Client: A phenylalanine juts toward the binder from my target, group IID secretory phospholipase A2 isoform X1 of Grammomys surdaster.

The target sequence: MWAAAGWTLSESGGLRLLIGVTATQGGLLNLNKMVNHMTGKKAAFNYWPYGCHCGLGGKGQPKDATDWCCQKHDCCYAHLKTDGCRSLTDNYKYSISQGVIQCSDRGSWCERQLCACDKEVALCLKQNLDSFNKRLRYYWRPHCKGKTPTC

The starting 63-residue minibinder: DKELIFYYLYQMFYQDVKDDDDDDNEDAYDFMKHFGIDTSNVDNGKPTESNITQMALALLKRL

This is the structural model for those sequences.
């Protein structure tokens, strides 16, 4: 296939296995699991394509409360990036028990702060489930307009 | 960075497909139909690894 992930492609059907062998767990997988657990929705399908700010990057005025959660999370990551943290590769530890997210107090400062960013968005998304809008789930990003809020 | 982002997108879709309970993968089917991914190749109602690759590519193209 025409994937840009050329270093691990060897043949049809082998991509998943090769990625599994060469990849380490990262914060984005932790984020996905947190959001799944806290919201009861499959985040890859329901949140990553949602609105103007959910997923990676964003622009324009957030569309609703759910999208605002994602905008605030983008700001959280952007702040940590200026402090030298790497949201894609820094891997924090956490646990969830009976709806309570506990970030490990061990680990680097960046890991603890990244966990805090992810915990905050997972709780925010849960709190706004009542206004979740399926019409925004696959929002077409070129339609995102207006002033992008400053962090 | 695109290779790393694709890896995470693939793993997230794989995990979400795997963890789907007794639902008929409704979220995955809605996603595939919206993004024009062929659903005739599912295996016993579950998206295949080829389907998951196309889901990850669909989101990667939005970046």
């Amino acid at each position: 296939m025409w994937a840009a992930a050329g270093w691990t492609l060897s043949e049809s059907g082998g991509l998943r296995l090769l990625i599994g062998v060469t990849a380490t767990q990262g914060g984005l997988l932790n984020l996905n699991k947190m959001v799944n657990h806290m919201t009861g929705k499959k985040a890859a399908f329901n949140y990553w394509p949602y609105g103007c700010h959910c997923g990676l990057g964003g622009k324009g005025q957030p569309k609703d409360a759910t999208d605002w959660c994602c905008q605030k999370h983008d700001c959280c990551y952007a702040h940590l990036k200026t402090d030298g943290c790497r949201s894609l590769t820094d891997n924090y530890k956490y646990s969830i028990s009976q709806g309570v997210i506990q970030c490990s107090d061990r680990g680097s400062w960046c890991e603890r702060q990244l966990c805090a960013c992810d915990k905050e968005v997972a709780l925010c998304l849960k709190q706004n489930l009542d206004s979740f809008n399926k019409r925004l789930r696959y929002y077409w990003r070129p339609h995102c307009k207006g002033k992008t809020p400053t962090c | 960075d695109k290779e790393l982002i694709f890896y995470y997108l693939y793993q997230m879709f794989y995990q979400d497909v795997k963890d789907d309970d007794d639902d008929d993968n409704e979220d995955a089917y809605d996603f595939m139909k919206h993004f024009g991914i062929d659903t005739s190749n599912v295996d016993n109602g579950k998206p295949t690894e080829s389907n998951i690759t196309q889901m990850a590519l669909a989101l990667l193209k939005r970046l």

Consultant: That is the target's F45, close to all three binder helices. Every structure here, and every gain, loss or tie, is computed rather than measured. Each step edits the best binder so far, the reference.

Client: After L9→F + D16→E, how well does it bind?

Consultant: Probably better, so this becomes the reference. In helix 1, F9 meets target W48 as leucine did, with a broader surface. E16 retains the hydrogen bonds to target N32, N36 and the A43 and A44 backbone. Binder L59 also reaches W48. Either edit could be responsible.

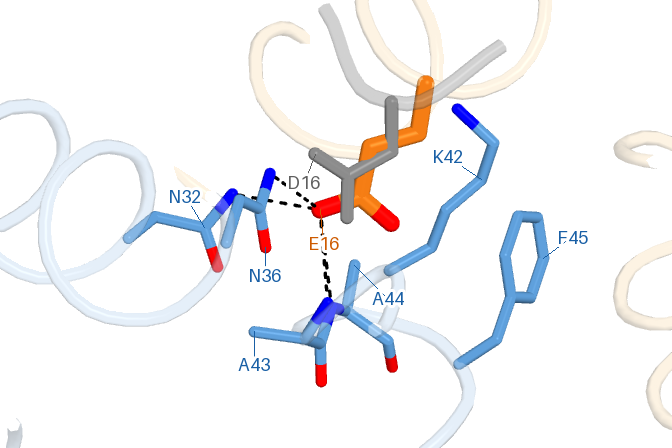
D16→E near target N32, N36, A43 and A44, with the old side chain gray, the new orange and the target blue. Throughout, dashed lines are the polar contacts of just the one model drawn; the text counts only contacts that most of the models share.

Client: Sort F35→Y + L63→Q: stronger, weaker or no change?

Consultant: Predicted stronger, and both carry forward. Y35 in helix 2 stays against target Y138. The terminal Q63 still touches target L56 and adds a hydrogen bond to its backbone, while binder R62 gains bonds to the target's G51 and C54 backbone. Satisfying that loop's polar groups plausibly helps.

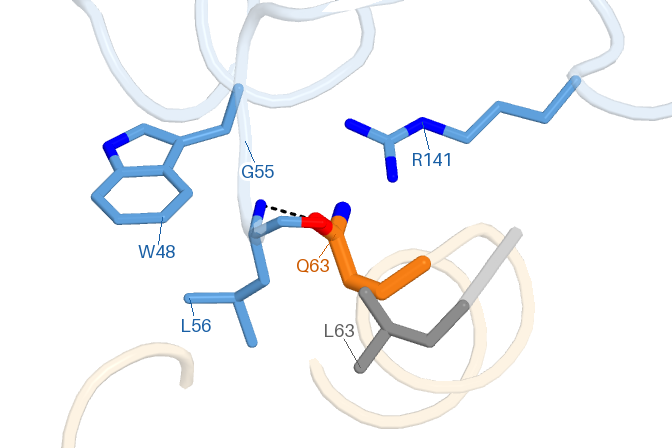
L63→Q near target G55, L56 and R141.

Client: Is binding preserved with F13→H + D23→E + Q63→N?

Consultant: No, it's predicted to fall. H13 in helix 1 still touches target A44 and F45, N63 keeps the backbone bond, and position 23 in helix 2 has no lasting contact either way. The contacts don't explain the loss.

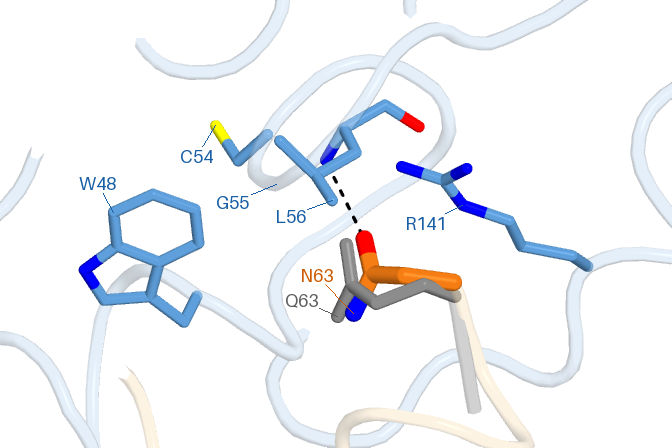
Q63→N near target G55 and L56.

Client: Does E3→K + F13→I + L59→R bind less well than the reference?

Consultant: Yes, far less well in the model. Position 3 in helix 1 is peripheral, but I13 loses target A44. In helix 3, R59 bonds to target W48's backbone yet brings positive charge near target R141, and binder R62 loses target P49. Repulsion may contribute.

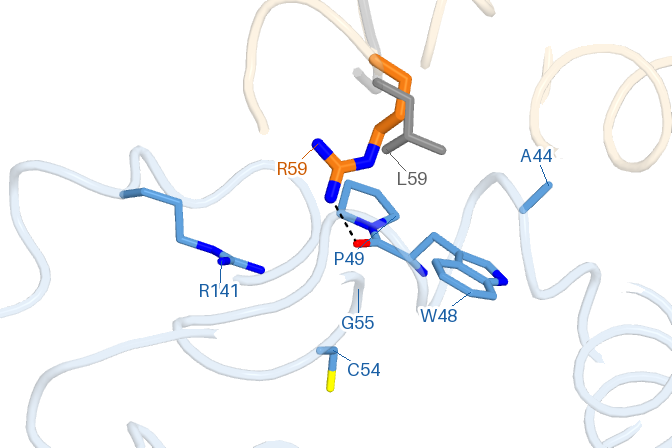
L59→R near target W48, P49 and R141.

Client: How well does it bind after Y8→H + F9→E?

Consultant: Probably far less well. In helix 1, H8 keeps tyrosine's bond to target L88's backbone and adds one to T24, but leaves G26, G27 and L29. E9 loses target W48. These greasy surfaces seem ill suited to polar replacements.

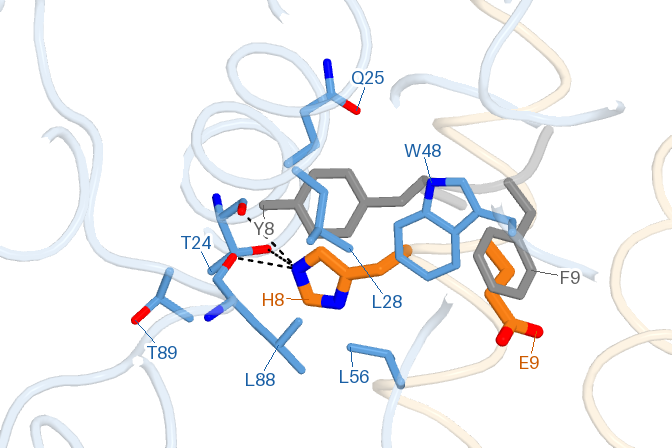
Y8→H + F9→E near target T24, L28, W48 and L88.

Client: Where does I5→V + F13→Q fall: stronger, weaker or unchanged?

Consultant: Weaker, by prediction. V5 in helix 1 keeps target L56 and adds L88. Q13 touches target F45 but loses A44, so it may cover that nonpolar patch less well than phenylalanine.

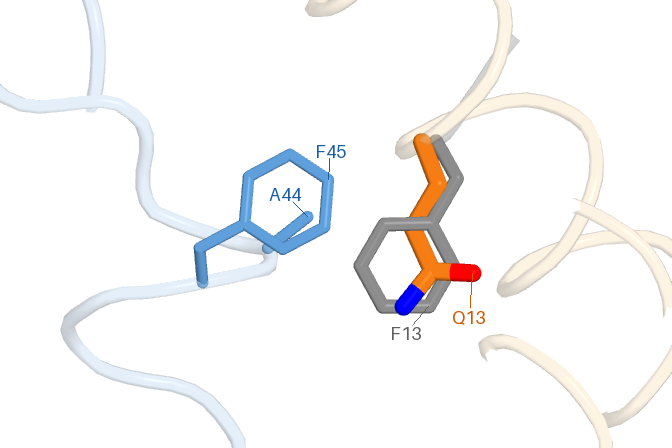
F13→Q near target A44 and F45.

Client: Does binding survive D30→M + H34→F?

Consultant: It's predicted to be reduced. Both new helix 2 residues lean against target Y138, but D30's salt bridge with target R137 goes, and binder Y35 loses Y138. Extra hydrophobic bulk apparently doesn't repay that.

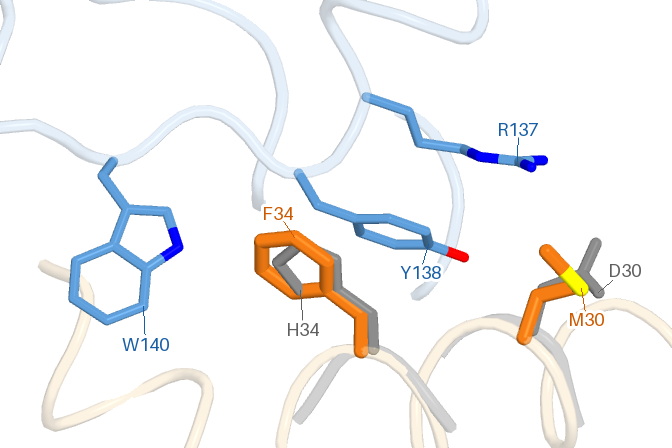
D30→M + H34→F near target R137 and Y138.

Client: Does M12→E + F13→M bind less well?

Consultant: Yes, computed binding is far weaker. M13 keeps phenylalanine's partners. E12, mid-helix 1, bonds to target N36 but abandons L28 and W48, and binder E16 loses its bonds to target N32 and A43. A carboxylate probably fits this hydrophobic spot badly.

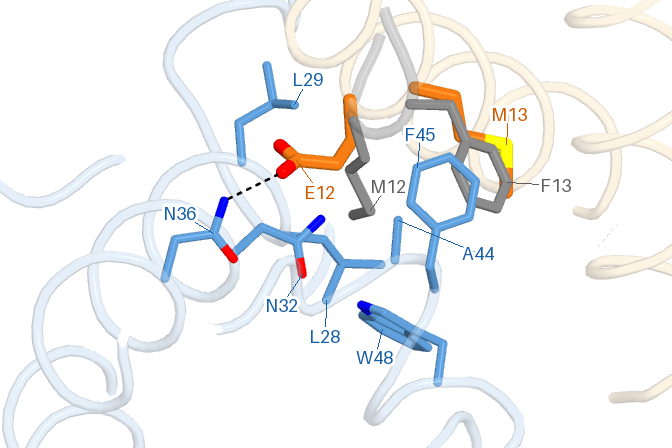
M12→E + F13→M near target L28, N36, F45 and W48.

Client: And how well does L4→F + F6→Y + E16→M bind?

Consultant: Probably less well. In helix 1, F4 adds target T24 to its L88 contact, and position 6 stays off the interface. M16 lies against target K42, A44 and F45 but cannot replace glutamate's hydrogen bonds, the likeliest cost.

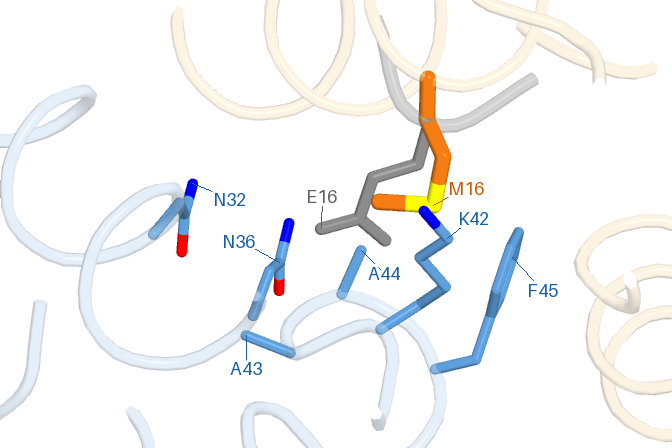
E16→M near target N32, N36, K42 and A44.

Client: Stronger, weaker or no change for D20→A + A28→I + V42→L?

Consultant: Predicted stronger, making this the reference. Loop positions 20 and 42 offer little: the first only grazes target K42, and the second has no steady partner. I28 in helix 2 meets target F45 with more hydrocarbon than alanine, a plausible but unisolated benefit.

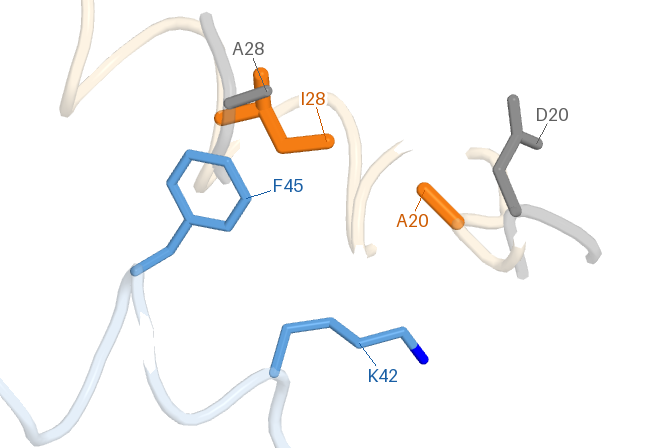
A28→I + D20→A near target K42 and F45.

Client: Is binding preserved with E16→H + D24→Q?

Consultant: No, a large drop is predicted. H16 loses all of glutamate's hydrogen bonds, and Q24 in helix 2 gives up a salt bridge with target K42. This polar patch seems to favor carboxylates.

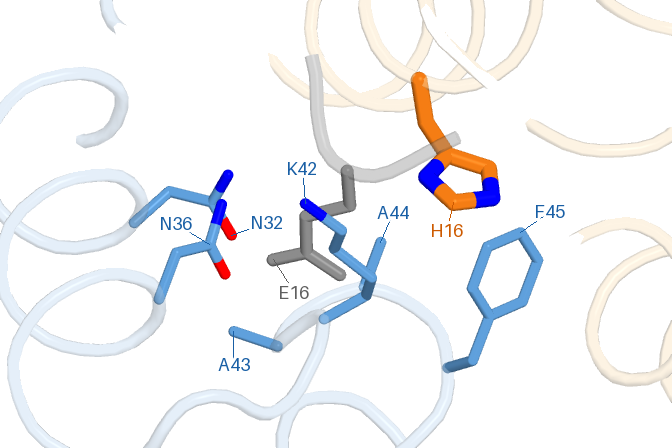
E16→H near target N32, N36, K42 and A43.

Client: Does L4→F + Y7→E + D19→Y bind less well than the reference?

Consultant: Yes, by prediction. In helix 1, F4 adds target T89, while positions 7 and 19 have at most glancing contacts before and after. Binder M12 loses target L28 and E16 its bond to target N32, hinting at a shifted helix.

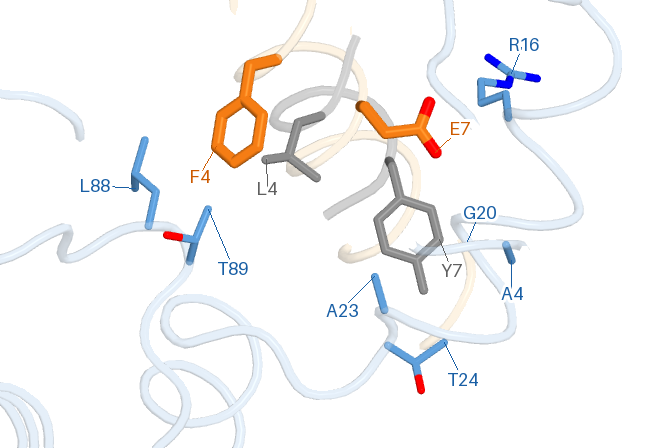
Y7→E + L4→F near target A23, T24, L88 and T89.

Client: After M12→I + R62→F, how does it bind?

Consultant: Probably far less well. Branched I12 no longer reaches target W48. F62 in helix 3 forfeits arginine's bonds to the backbone of target P49, G51, C54 and Y139. Removing the charge near target R141 apparently doesn't compensate.

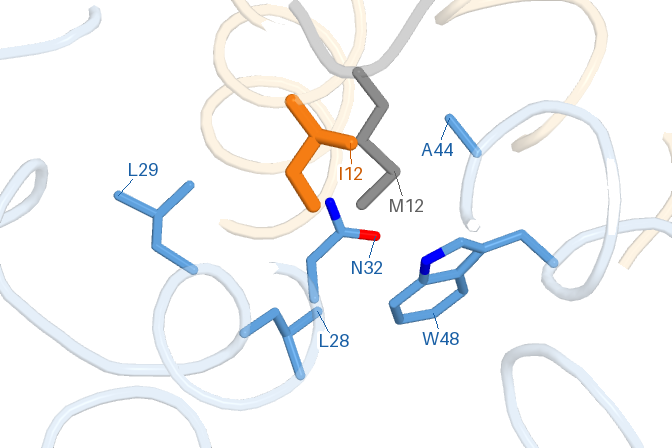
M12→I near target L28, L29, N32 and W48.

Client: Sort D1→A + F9→L + F31→H: stronger, weaker or unchanged?

Consultant: Predicted weaker. A1, at the binder's tip, trades target L88 for W2. L9 still meets target W48, and H31 in helix 2 still meets target F45 and Y138. Smaller side chains may cover these rings less well, but the contacts don't settle it.

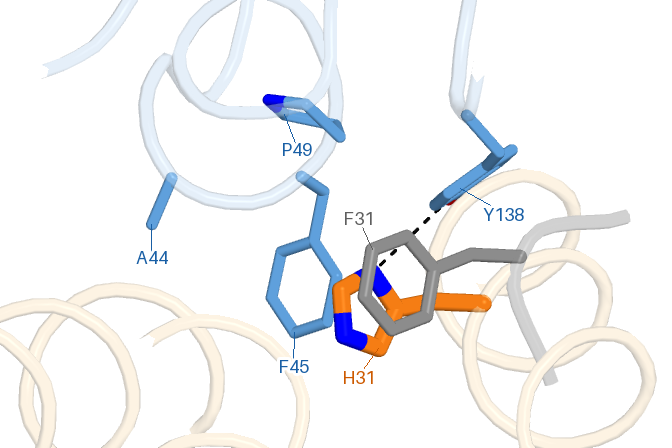
F31→H near target F45 and Y138.

Client: Does D27→N + Y35→L preserve binding?

Consultant: No, the model has it reduced. N27 in helix 2 hydrogen-bonds to target N46, R137 and Y138, but the salt bridges from binder positions 27 and 30 to R137 both vanish. L35 also loses Y138. Neutral bonds may be a poor substitute for charge pairing.

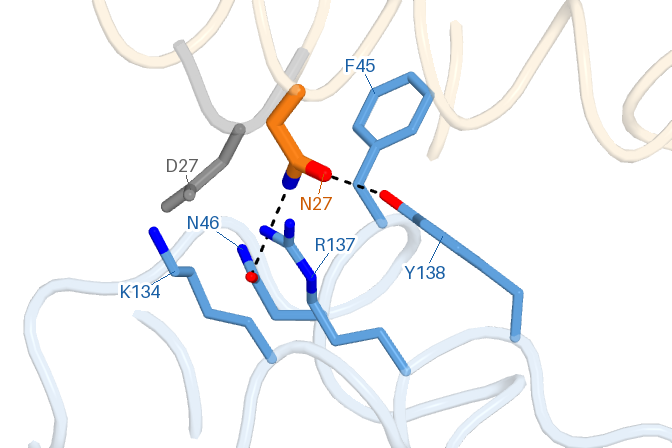
D27→N near target N46, R137 and Y138.

Client: Does Y8→I + F9→V bind less well?

Consultant: Yes, that's the prediction. I8 loses target L29 and the bond to L88's backbone, and V9 falls short of target W48. Being hydrophobic seems insufficient without reach.

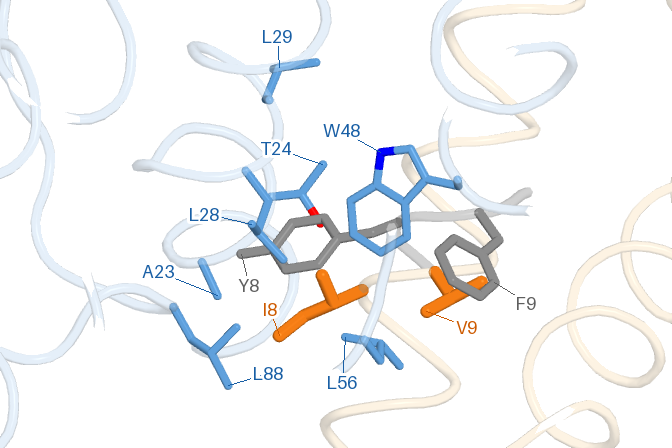
Y8→I + F9→V near target L29, W48 and L88.

Client: How well does it bind after Y7→E + M12→F + F13→M?

Consultant: Probably about as well, so the reference stays. E7 gains a salt bridge with target R16, F12 keeps methionine's partners, including target W48, and M13 keeps target A44 and F45. The edits may each be tolerated or may offset one another.

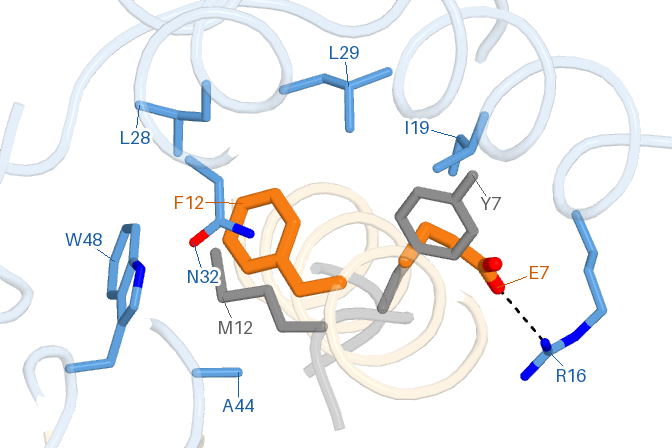
M12→F + Y7→E near target R16, L28, L29 and W48.

Client: Which design comes out best?

Consultant: The one carrying L9→F + D16→E + D20→A + A28→I + F35→Y + V42→L + L63→Q. It is predicted to bind far better than the start, with a confidently modelled interface.

Its sequence: DKELIFYYFYQMFYQEVKDADDDDNEDIYDFMKHYGIDTSNLDNGKPTESNITQMALALLKRQ

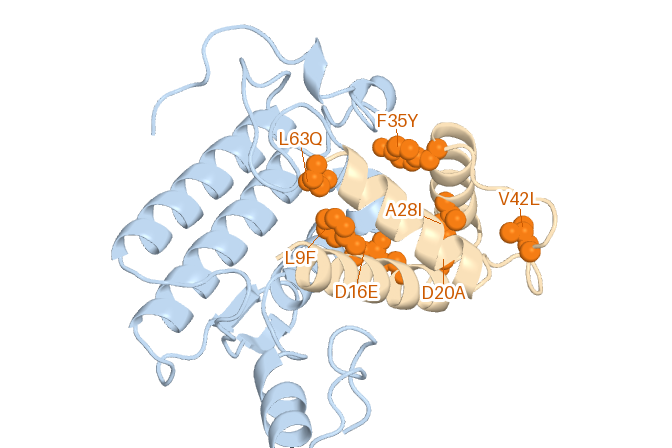
The final complex, with the target pale blue, the binder pale orange and side chains differing from the start as orange spheres.

Client: So what does this target want?

Consultant: The edits came in groups, so single-position advice is inference. The predictions favor large hydrophobic side chains on helix 1: tyrosine at 8 against target L28, L29 and L88, phenylalanine at 9 and methionine or perhaps phenylalanine at 12 against W48, and phenylalanine or perhaps methionine at 13 against A44 and F45. Binder I28, F31 and Y35 extend that cover over target F45 and Y138.

Around this core, they favor glutamate at binder position 16 for its hydrogen bonds, aspartates at 24, 27 and 30 facing target K42 and R137, and binder R62 and Q63 for bonding to the target's loop backbone. They disfavor polar or short branched replacements at 8, 9, 12 and 13, neutralizing those acids, removing R62, and adding positive charge at 59 beside target R141.